# Pairing with the strands of a bdelloid kinase domain

A binder for this site on a deoxynucleoside kinase domain-containing protein from Bdelloidea faces two chemical demands at once. The target's β-strands offer backbone amides and carbonyls that need hydrogen-bond partners, while many of the surrounding side chains are hydrophobic, with charged groups nearby. All structures and binding outcomes here are predictions, and none has been measured.

Target sequence: MLYNDPHRWGFTFQANAQMSLAKLHQQPAKAPVKVMERSIYSARYCFVENLYKNKILQPVEYEILKDCFEVLVSNDSCHLDLIVYLRTSPETCLERIKTRNRPEEHSITLDYLYQLHECHEQWLSSETRTMKTPVLIIDADQTREHVYSETNTHLINLASC

Starting binder, 63 residues: MSREVLIRLTLRTEDGPQVHEVAVPLREDRPNGRFVLNIEVPSDEPDPRLTEALRRAFTAALQ

A model of the two together, with the target as the first chain:
Amino acid sequence: MLYNDPHRWGFTFQANAQMSLAKLHQQPAKAPVKVMERSIYSARYCFVENLYKNKILQPVEYEILKDCFEVLVSNDSCHLDLIVYLRTSPETCLERIKTRNRPEEHSITLDYLYQLHECHEQWLSSETRTMKTPVLIIDADQTREHVYSETNTHLINLASC
Amino acid sequence: MSREVLIRLTLRTEDGPQVHEVAVPLREDRPNGRFVLNIEVPSDEPDPRLTEALRRAFTAALQ
Repeated sequence: MLYNDPHRWGFTFQANAQMSLAKLHQQPAKAPVKVMERSIYSARYCFVENLYKNKILQPVEYEILKDCFEVLVSNDSCHLDLIVYLRTSPETCLERIKTRNRPEEHSITLDYLYQLHECHEQWLSSETRTMKTPVLIIDADQTREHVYSETNTHLINLASC
Repeated sequence: MSREVLIRLTLRTEDGPQVHEVAVPLREDRPNGRFVLNIEVPSDEPDPRLTEALRRAFTAALQ
């Protein structure tokens, strides 16, 4: 089994992220709506998948992370009621990263952003998605270019049969 | 049979209102006792103002 030093920590990072996110899922919320900016599902379907596709995770490491994920989500403690996917093109993401000019983001490449985009599309836009959680897709490319956008809600409660 | 609530979200944009709808199952036995909303922004942080607006909108919708 070949050891690759630049990738030696990928499994450890993802295992730690998986456990940390599981704890956040279980943490009680003070507000009626609990907001999570990443979830254990994000880690599984986007970041673990991306590391595996790029051959950073060995097959056995990938299988372990998948198995642990299944255990953690099997008991409903990691339940999500809704996912709001703010769909943004990789090009727009890169422009926004450059504009906010954070030093830790200077090495982010367009190729990496395309990889993340593809993972999110497979997870949230695919007809074969495995989660039953509703997904609301919002095209966020256009809202970036203009004056601050305001959110308004019109409530329509429907009893379903 | 599960009950659902239809949530309509209107975003003001330069090109006019952008309307989004989603049906969300009502749960009486939520594991955390709260509605859990995941906001996914692939490689960017969500705007804190948008996050708060979404949280307020869904709070109002769920009473």

In the starting model, the binder's third strand runs between two target strands, hydrogen-bonding to Pro32, Lys34 and Met36 on one side and to Asp81, Leu82, Val84 and Leu86 on the other. Each design applies script-chosen mutations to the baseline, meaning the best binder so far, and is compared with it.

## 1. Pro42Ala/Arg55Lys

Pro42Ala/Arg55Lys leaves predicted affinity about the same. In the loop after the third strand, Ala42 keeps the backbone hydrogen bond to target Arg38 and the contact with target His120, but loses target Tyr85. On the binder's helix, Lys55 retains target Val35 and gives up Val33. These contacts appear dispensable, and the starting design remains the baseline.

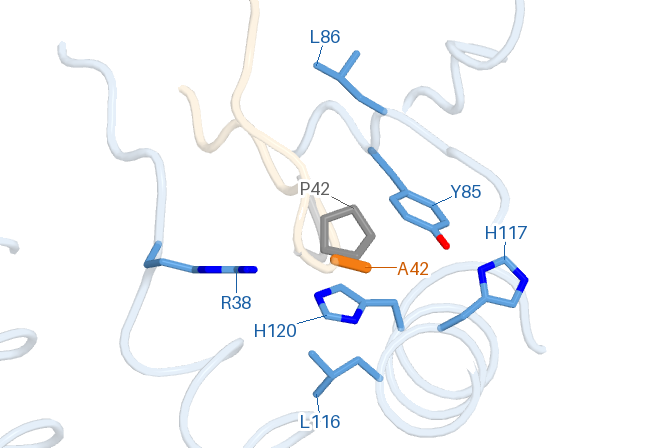
Pro42Ala near target Arg38, Tyr85 and His120, with the old side chain gray, the new one orange and target residues blue. These views use one predicted model apiece and draw its polar contacts as dashes; the discussion ignores those that don't recur across predictions.

## 2. Val22Ile/Ile39Arg

With Val22Ile/Ile39Arg, computed binding goes down sharply, and no reliable pose emerges. Binder Val22, on the second strand, had rested against target Leu82 and Leu136, and Ile39, on the third, against target Val35 and Leu86. Putting a long, charged arginine among hydrophobic neighbors is the likelier cause, although the extra bulk at position 22 may contribute. Both mutations are dropped.

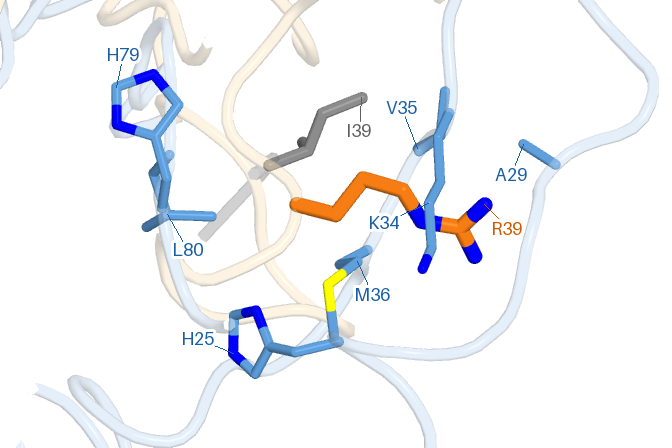
Ile39Arg, laid onto the baseline pose, near target Lys34, Val35 and Met36.

## 3. Arg55Tyr/Phe58His

The Arg55Tyr/Phe58His design is inferior by the score. Both positions lie on the helix, where Arg55 had touched target Val33 and Val35, and Phe58 target Leu82. The pose shifts, bringing Tyr55 against target Leu24 and leaving the more polar His58 just grazing target Glu37. Losing the helix's hydrophobic footing may explain the decline. The baseline stands.

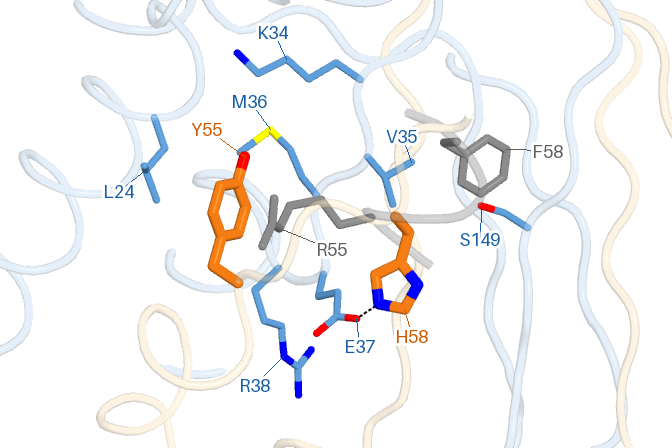
Arg55Tyr/Phe58His near target Leu24, Val35 and Glu37, with the old binder laid onto the new pose.

## 4. Val41Thr/Ser43Asp

Computed binding holds roughly steady with Val41Thr/Ser43Asp. In the binder's loop, Thr41 loses valine's packing against target Leu86. Asp43 stays against target Cys93 and adds a salt bridge to target Arg96 and a backbone hydrogen bond to Arg100. An acid suits these basic neighbors, but gains and losses may cancel. Neither mutation is kept.

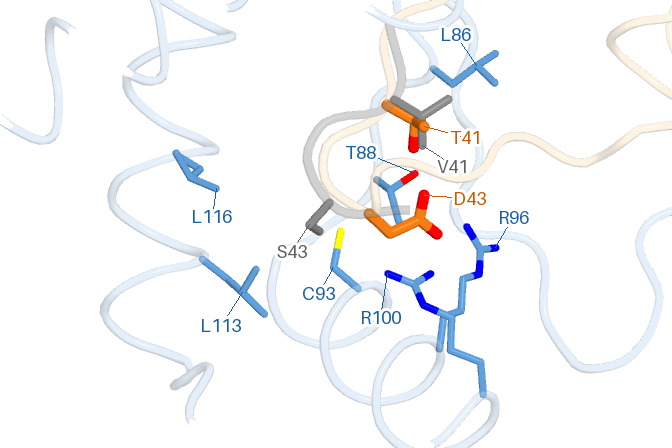
Val41Thr/Ser43Asp beside target Leu86, Cys93, Arg96 and Arg100.

## 5. Asn38Arg/Leu54Tyr

Asn38Arg/Leu54Tyr makes little difference to predicted affinity. Binder Asn38, midway along the third strand, had hydrogen-bonded to target Met36 and Ser39. Arginine preserves the strand pairing and extends to target Glu37 and Ser42, while Tyr54 on the helix packs against target Val84 and Val147. However, binder Glu40 loses its salt bridge to target Arg38, which may offset the additions. The baseline is unchanged.

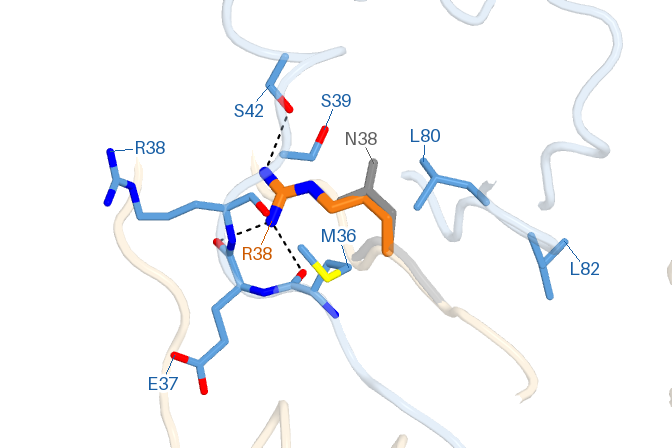
Asn38Arg among target Met36, Glu37, Ser39 and Ser42.

## 6. His20Tyr/Arg34Gln/Ser43Asp

Predicted affinity is higher for His20Tyr/Arg34Gln/Ser43Asp, which becomes the baseline. On the second strand, Tyr20 keeps histidine's contacts with target Leu136 and Ile138, adds Ile137 and hydrogen-bonds to the backbone of target Asp139. Its ring and hydroxyl suit a hydrophobic patch with a polar edge.

Binder Gln34, at the start of the third strand, preserves arginine's hydrogen bonds to the backbone of target Ala29 and Ala31. Asp43 forms a salt bridge with target Arg100. The gain belongs to the three together.

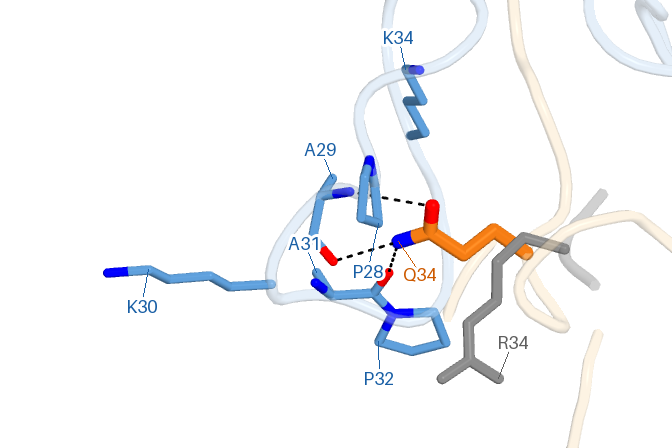
Arg34Gln beside target Pro28, Ala29 and Ala31.

## 7. Arg27Asn/Pro31Gln/Asn38Pro

Arg27Asn/Pro31Gln/Asn38Pro is far inferior by the score. In the loop before the third strand, Asn27 loses arginine's salt bridge to target Asp76, and Gln31 loses proline's packing on target Asp76 and His79. Binder Pro38 touches only target Ile83, and the backbone bonds to target Leu82 and Val84 disappear. Proline has no amide hydrogen to donate, so broken strand pairing is a plausible contributor. All three are discarded.

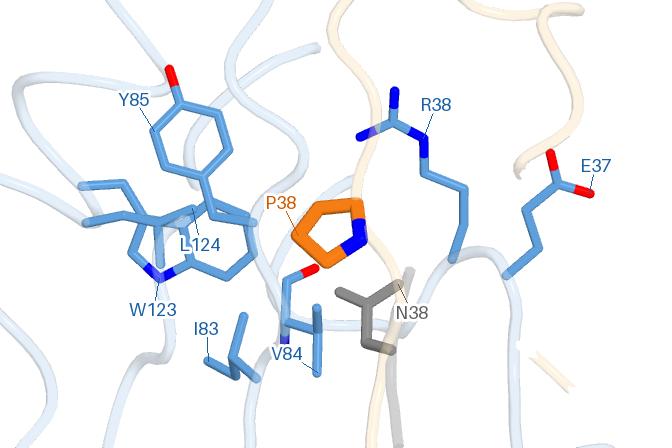
Asn38Pro near target Ile83 and Val84, with the old binder laid onto the new pose.

## 8. Phe35Tyr/Val36Thr

Computed binding goes up with Phe35Tyr/Val36Thr, and both mutations are carried forward. Each adds a hydroxyl to the third strand while preserving its backbone bonds. Tyr35 still packs on target Asp81 but leaves Val33 and Leu82. Thr36, branched like valine, keeps target Lys34, Met36 and Leu80 but leaves His79. Neither hydroxyl gains a hydrogen bond to the target, so these contacts do not explain the improvement.

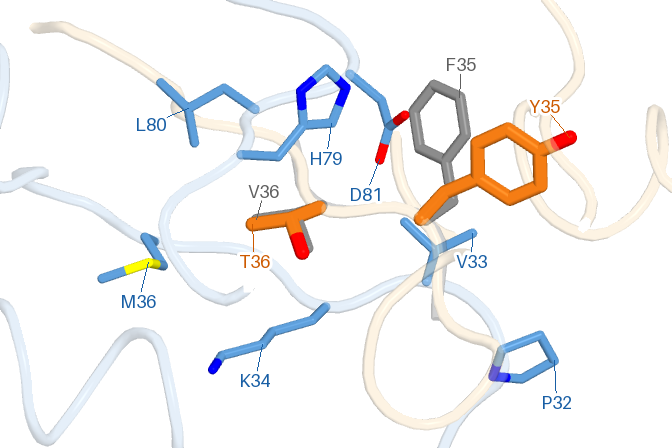
Phe35Tyr/Val36Thr among target Lys34, Met36, Leu80 and Asp81.

## 9. Tyr20Thr/Thr36Ser

Tyr20Thr/Thr36Ser has lower predicted affinity. Binder Thr20 hydrogen-bonds to the backbone of target Ile137, but loses the bond to Asp139 and the packing on Ile137 and Ile138. Binder Ser36, lacking threonine's methyl group, no longer packs on target Lys34 or Met36. Both smaller side chains cover less of the target, which probably accounts for the drop. The baseline stays.

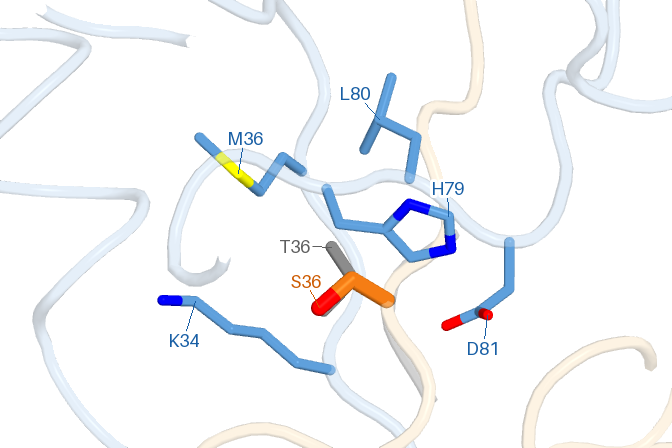
Thr36Ser near target Lys34, Met36 and Leu80.

## 10. Asn38Val/Asp43Gln

The Asn38Val/Asp43Gln design is about level by the score and is not adopted. Binder Val38 keeps the strand pairing and replaces asparagine's side-chain hydrogen bonds with packing on target Met36, Arg38 and Ser39. Binder Gln43 trades the salt bridge with target Arg100 for contacts with target Ile97, Ile108 and Leu113. Packing seems able to substitute for these polar interactions.

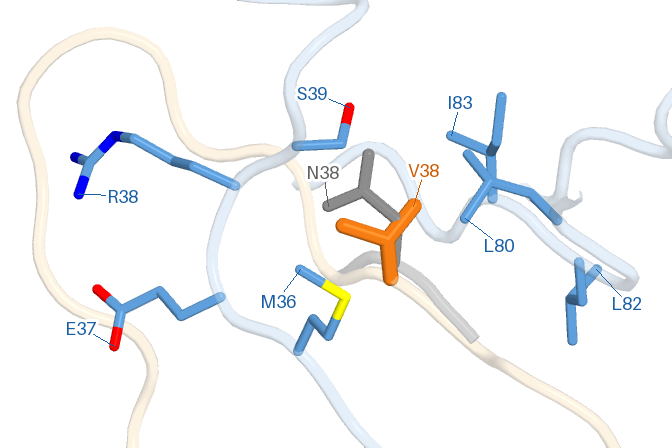
Asn38Val among target Met36, Ser39, Leu80 and Ile83.

## 11. Gln34Asn/Ala53Tyr

Gln34Asn/Ala53Tyr leaves computed binding essentially unchanged. The shorter amide of Asn34 still reaches the backbone of target Ala29 and Ala31. On the helix, Ala53 had only brushed target Ser149, whereas tyrosine hydrogen-bonds to its backbone and packs along target Tyr148 to Glu150. The larger footprint brings no evident benefit, and the baseline is retained.

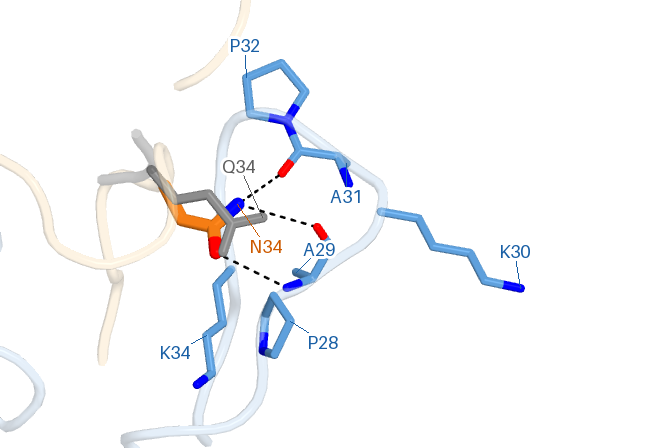
Gln34Asn beside target Ala29, Ala31 and Lys34.

## 12. Tyr35Phe/Phe58Met

Predicted affinity is similar with Tyr35Phe/Phe58Met, so neither is kept. Binder Phe35 regains target Val33 and Leu82, while Met58 holds Val33 but loses Leu82. The two binder positions share this hydrophobic patch, and one may compensate for the other. The hydroxyl at position 35 looks dispensable in this combination.

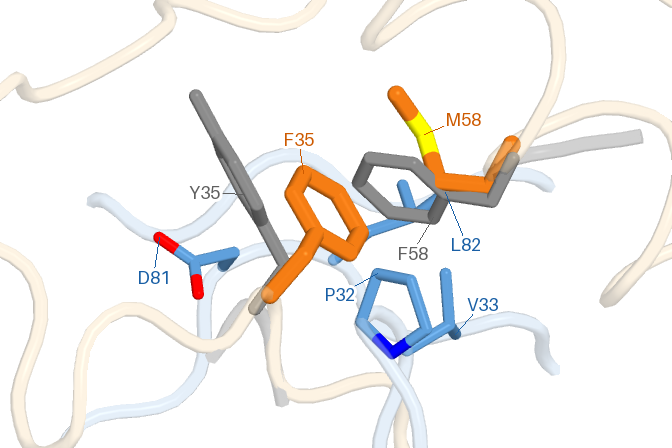
Tyr35Phe/Phe58Met around target Val33, Asp81 and Leu82.

## 13. Leu37Gln/Arg49Tyr

Computed binding goes down steeply with Leu37Gln/Arg49Tyr, and the pair is rejected. Binder Leu37, in the third strand, had packed on target Val35, Leu82 and Val84 and formed backbone bonds with target Lys34 and Met36. Glutamine loses those bonds and scarcely touches the target. Helix position 49 makes little contact before or after, so a polar amide in leucine's hydrophobic seat is the likelier cause.

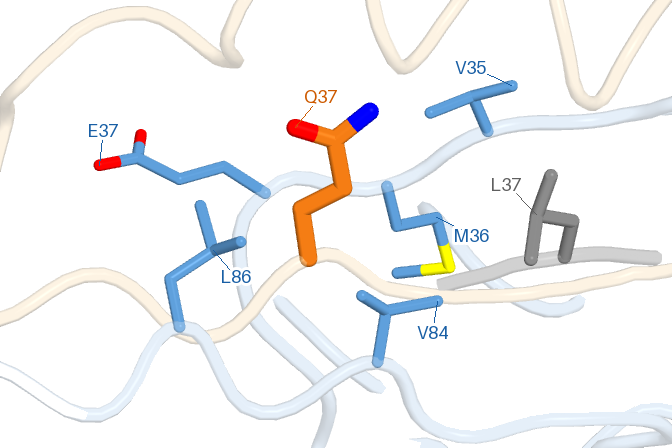
Leu37Gln near target Val35, Met36 and Val84, with the old binder laid onto the new pose.

## 14. Pro31Glu/Leu37Gln/Asn38Asp

Pro31Glu/Leu37Gln/Asn38Asp gives much lower predicted affinity, and its pose is uncertain. Binder Leu37 again becomes polar. Judging from the baseline, Glu31 would bring an acid next to target Asp76, and Asp38 would place a charge against target Leu80 and Ile83. Any of these could be costly, and none is carried forward.

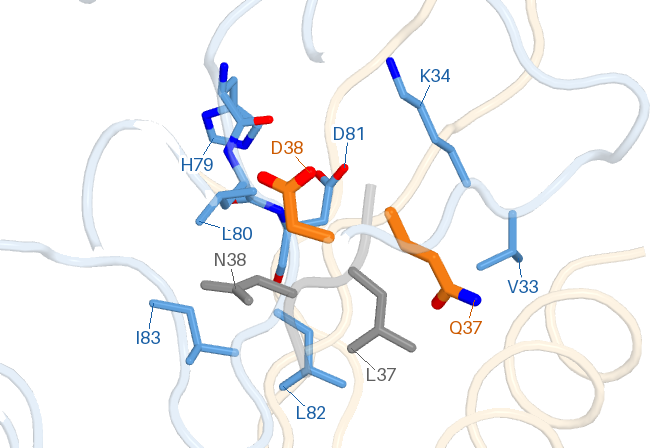
Leu37Gln/Asn38Asp, laid onto the baseline pose, near target Leu80, Leu82 and Ile83.

## 15. Asn38Leu/Thr59Glu

Asn38Leu/Thr59Glu is superior by the score and becomes the baseline. Binder Leu38 gives up asparagine's side-chain hydrogen bonds but keeps the strand pairing. It packs on target Met36 through Ser39, Leu80, Ile83 and Trp123, the last of which Val38 did not reach. On the helix, Glu59 extends threonine's contact with target Pro32 to Val33. Broader packing at either position could explain the gain.

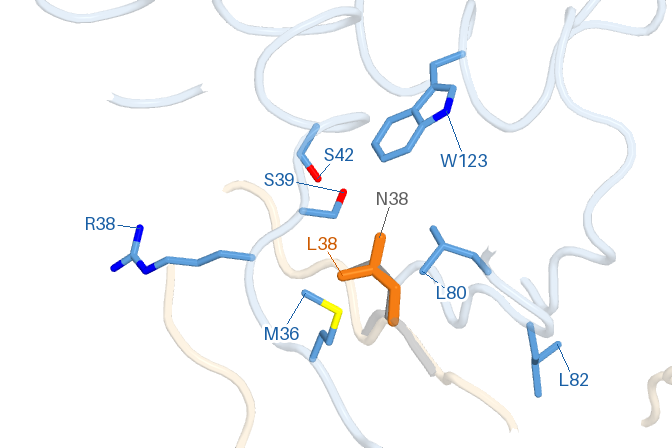
Asn38Leu among target Met36, Ser39, Leu80 and Trp123.

## 16. Leu38Asn/Val41Ala

Computed binding barely moves with Leu38Asn/Val41Ala. Binder Asn38 loses target Trp123 but restores its hydrogen bonds to target Met36 and Ser39. Binder Ala41 still touches target Leu86 and forms a backbone bond to target Arg38, which also regains its salt bridge with binder Glu40. These polar contacts may make up for the lost packing, so leucine is not clearly essential. The baseline keeps Leu38 and Val41.

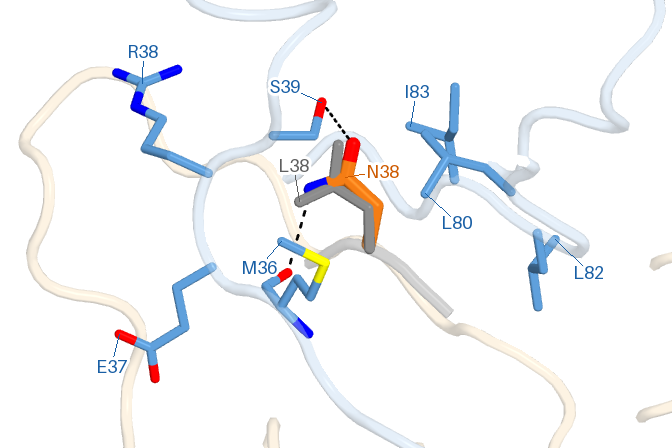
Leu38Asn near target Met36, Ser39 and Ile83.

## 17. Leu38Asn/Pro46Val

For Leu38Asn/Pro46Val, predicted affinity is lower. Binder Asn38 again recovers its hydrogen bonds, but now loses target Ile83 as well as Trp123. In the loop before the helix, Val46 touches target Glu37 just as proline did. Because Asn38 was tolerated alongside Ala41, the decline may reflect a loop loosened by losing proline, or the absence of Ala41's compensation. The pair is set aside.

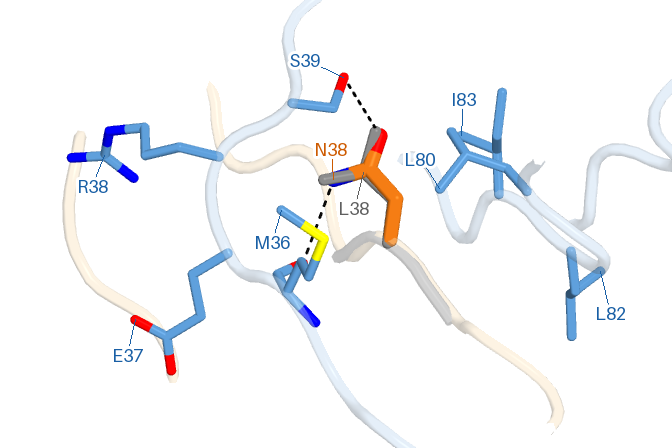
Leu38Asn beside target Met36, Ser39 and Leu80.

## 18. Arg12Phe/Glu59Asp

Computed binding goes down with Arg12Phe/Glu59Asp, leaving the baseline in place. Position 12, on the binder's first strand, only skims target His146 with either side chain. Binder Asp59, one methylene shorter than glutamate, nearly loses target Pro32 and Val33. Reduced reach may be responsible, though a phenylalanine with little target surface to cover could also be unfavorable.

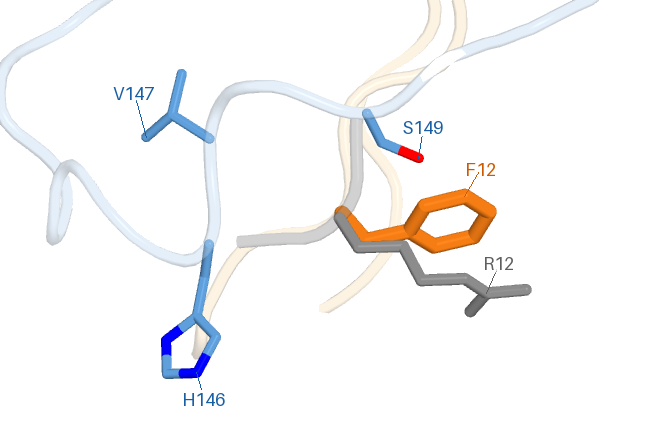
Arg12Phe near target His146, Val147 and Ser149.

## The resulting binder

Design 15 is the best overall, with a confidently modelled interface and much higher predicted affinity than the start. It carries His20Tyr/Arg34Gln/Phe35Tyr/Val36Thr/Asn38Leu/Ser43Asp/Thr59Glu.

Final sequence: MSREVLIRLTLRTEDGPQVYEVAVPLREDRPNGQYTLLIEVPDDEPDPRLTEALRRAFEAALQ

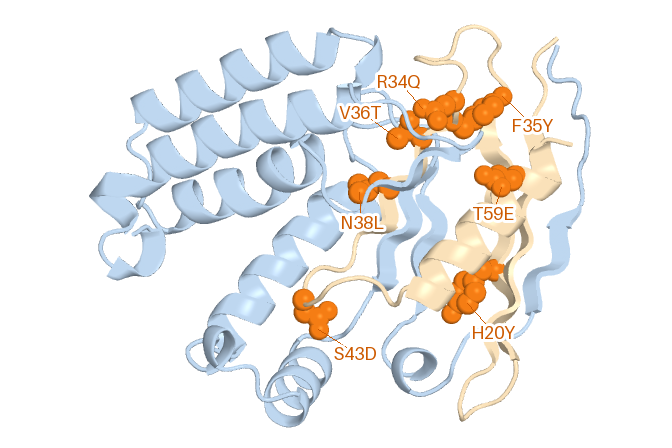
The whole final complex, with the target pale blue, the binder pale orange and side chains that differ from the start as orange spheres.

## What this target wants

The predictions favor an unbroken binder strand at positions 35 to 40, paired with target backbone on both sides. They favor hydrophobic residues at binder positions 37 and 39: leucine against target Val35, Leu82 and Val84, and isoleucine against Val35. Position 35 accepts either tyrosine or phenylalanine, and position 36 appears to prefer branched threonine to serine. Position 38 is more permissive. Leucine packs broadly there, but asparagine, valine and arginine can also maintain the pairing.

Around this strand, the favored binder has tyrosine at 20 over target Leu136 to Ile138, arginine at 27 by target Asp76 and Asp81, and a hydrogen-bond donor at 34. Acids at 43 and 44 face target Arg100, although 43 also tolerates glutamine. On the helix, a hydrophobic residue at 58 and glutamate at 59 cover target Val33.

The predictions disfavor designs with proline or aspartate at 38, glutamine at 37 or arginine at 39, and those that shrink 20 and 36 together. Each was tested only alongside other mutations, so individual effects remain inferences. Added contacts at the margins do not reliably raise predicted affinity, and preserving the paired strand and its hydrophobic packing comes first.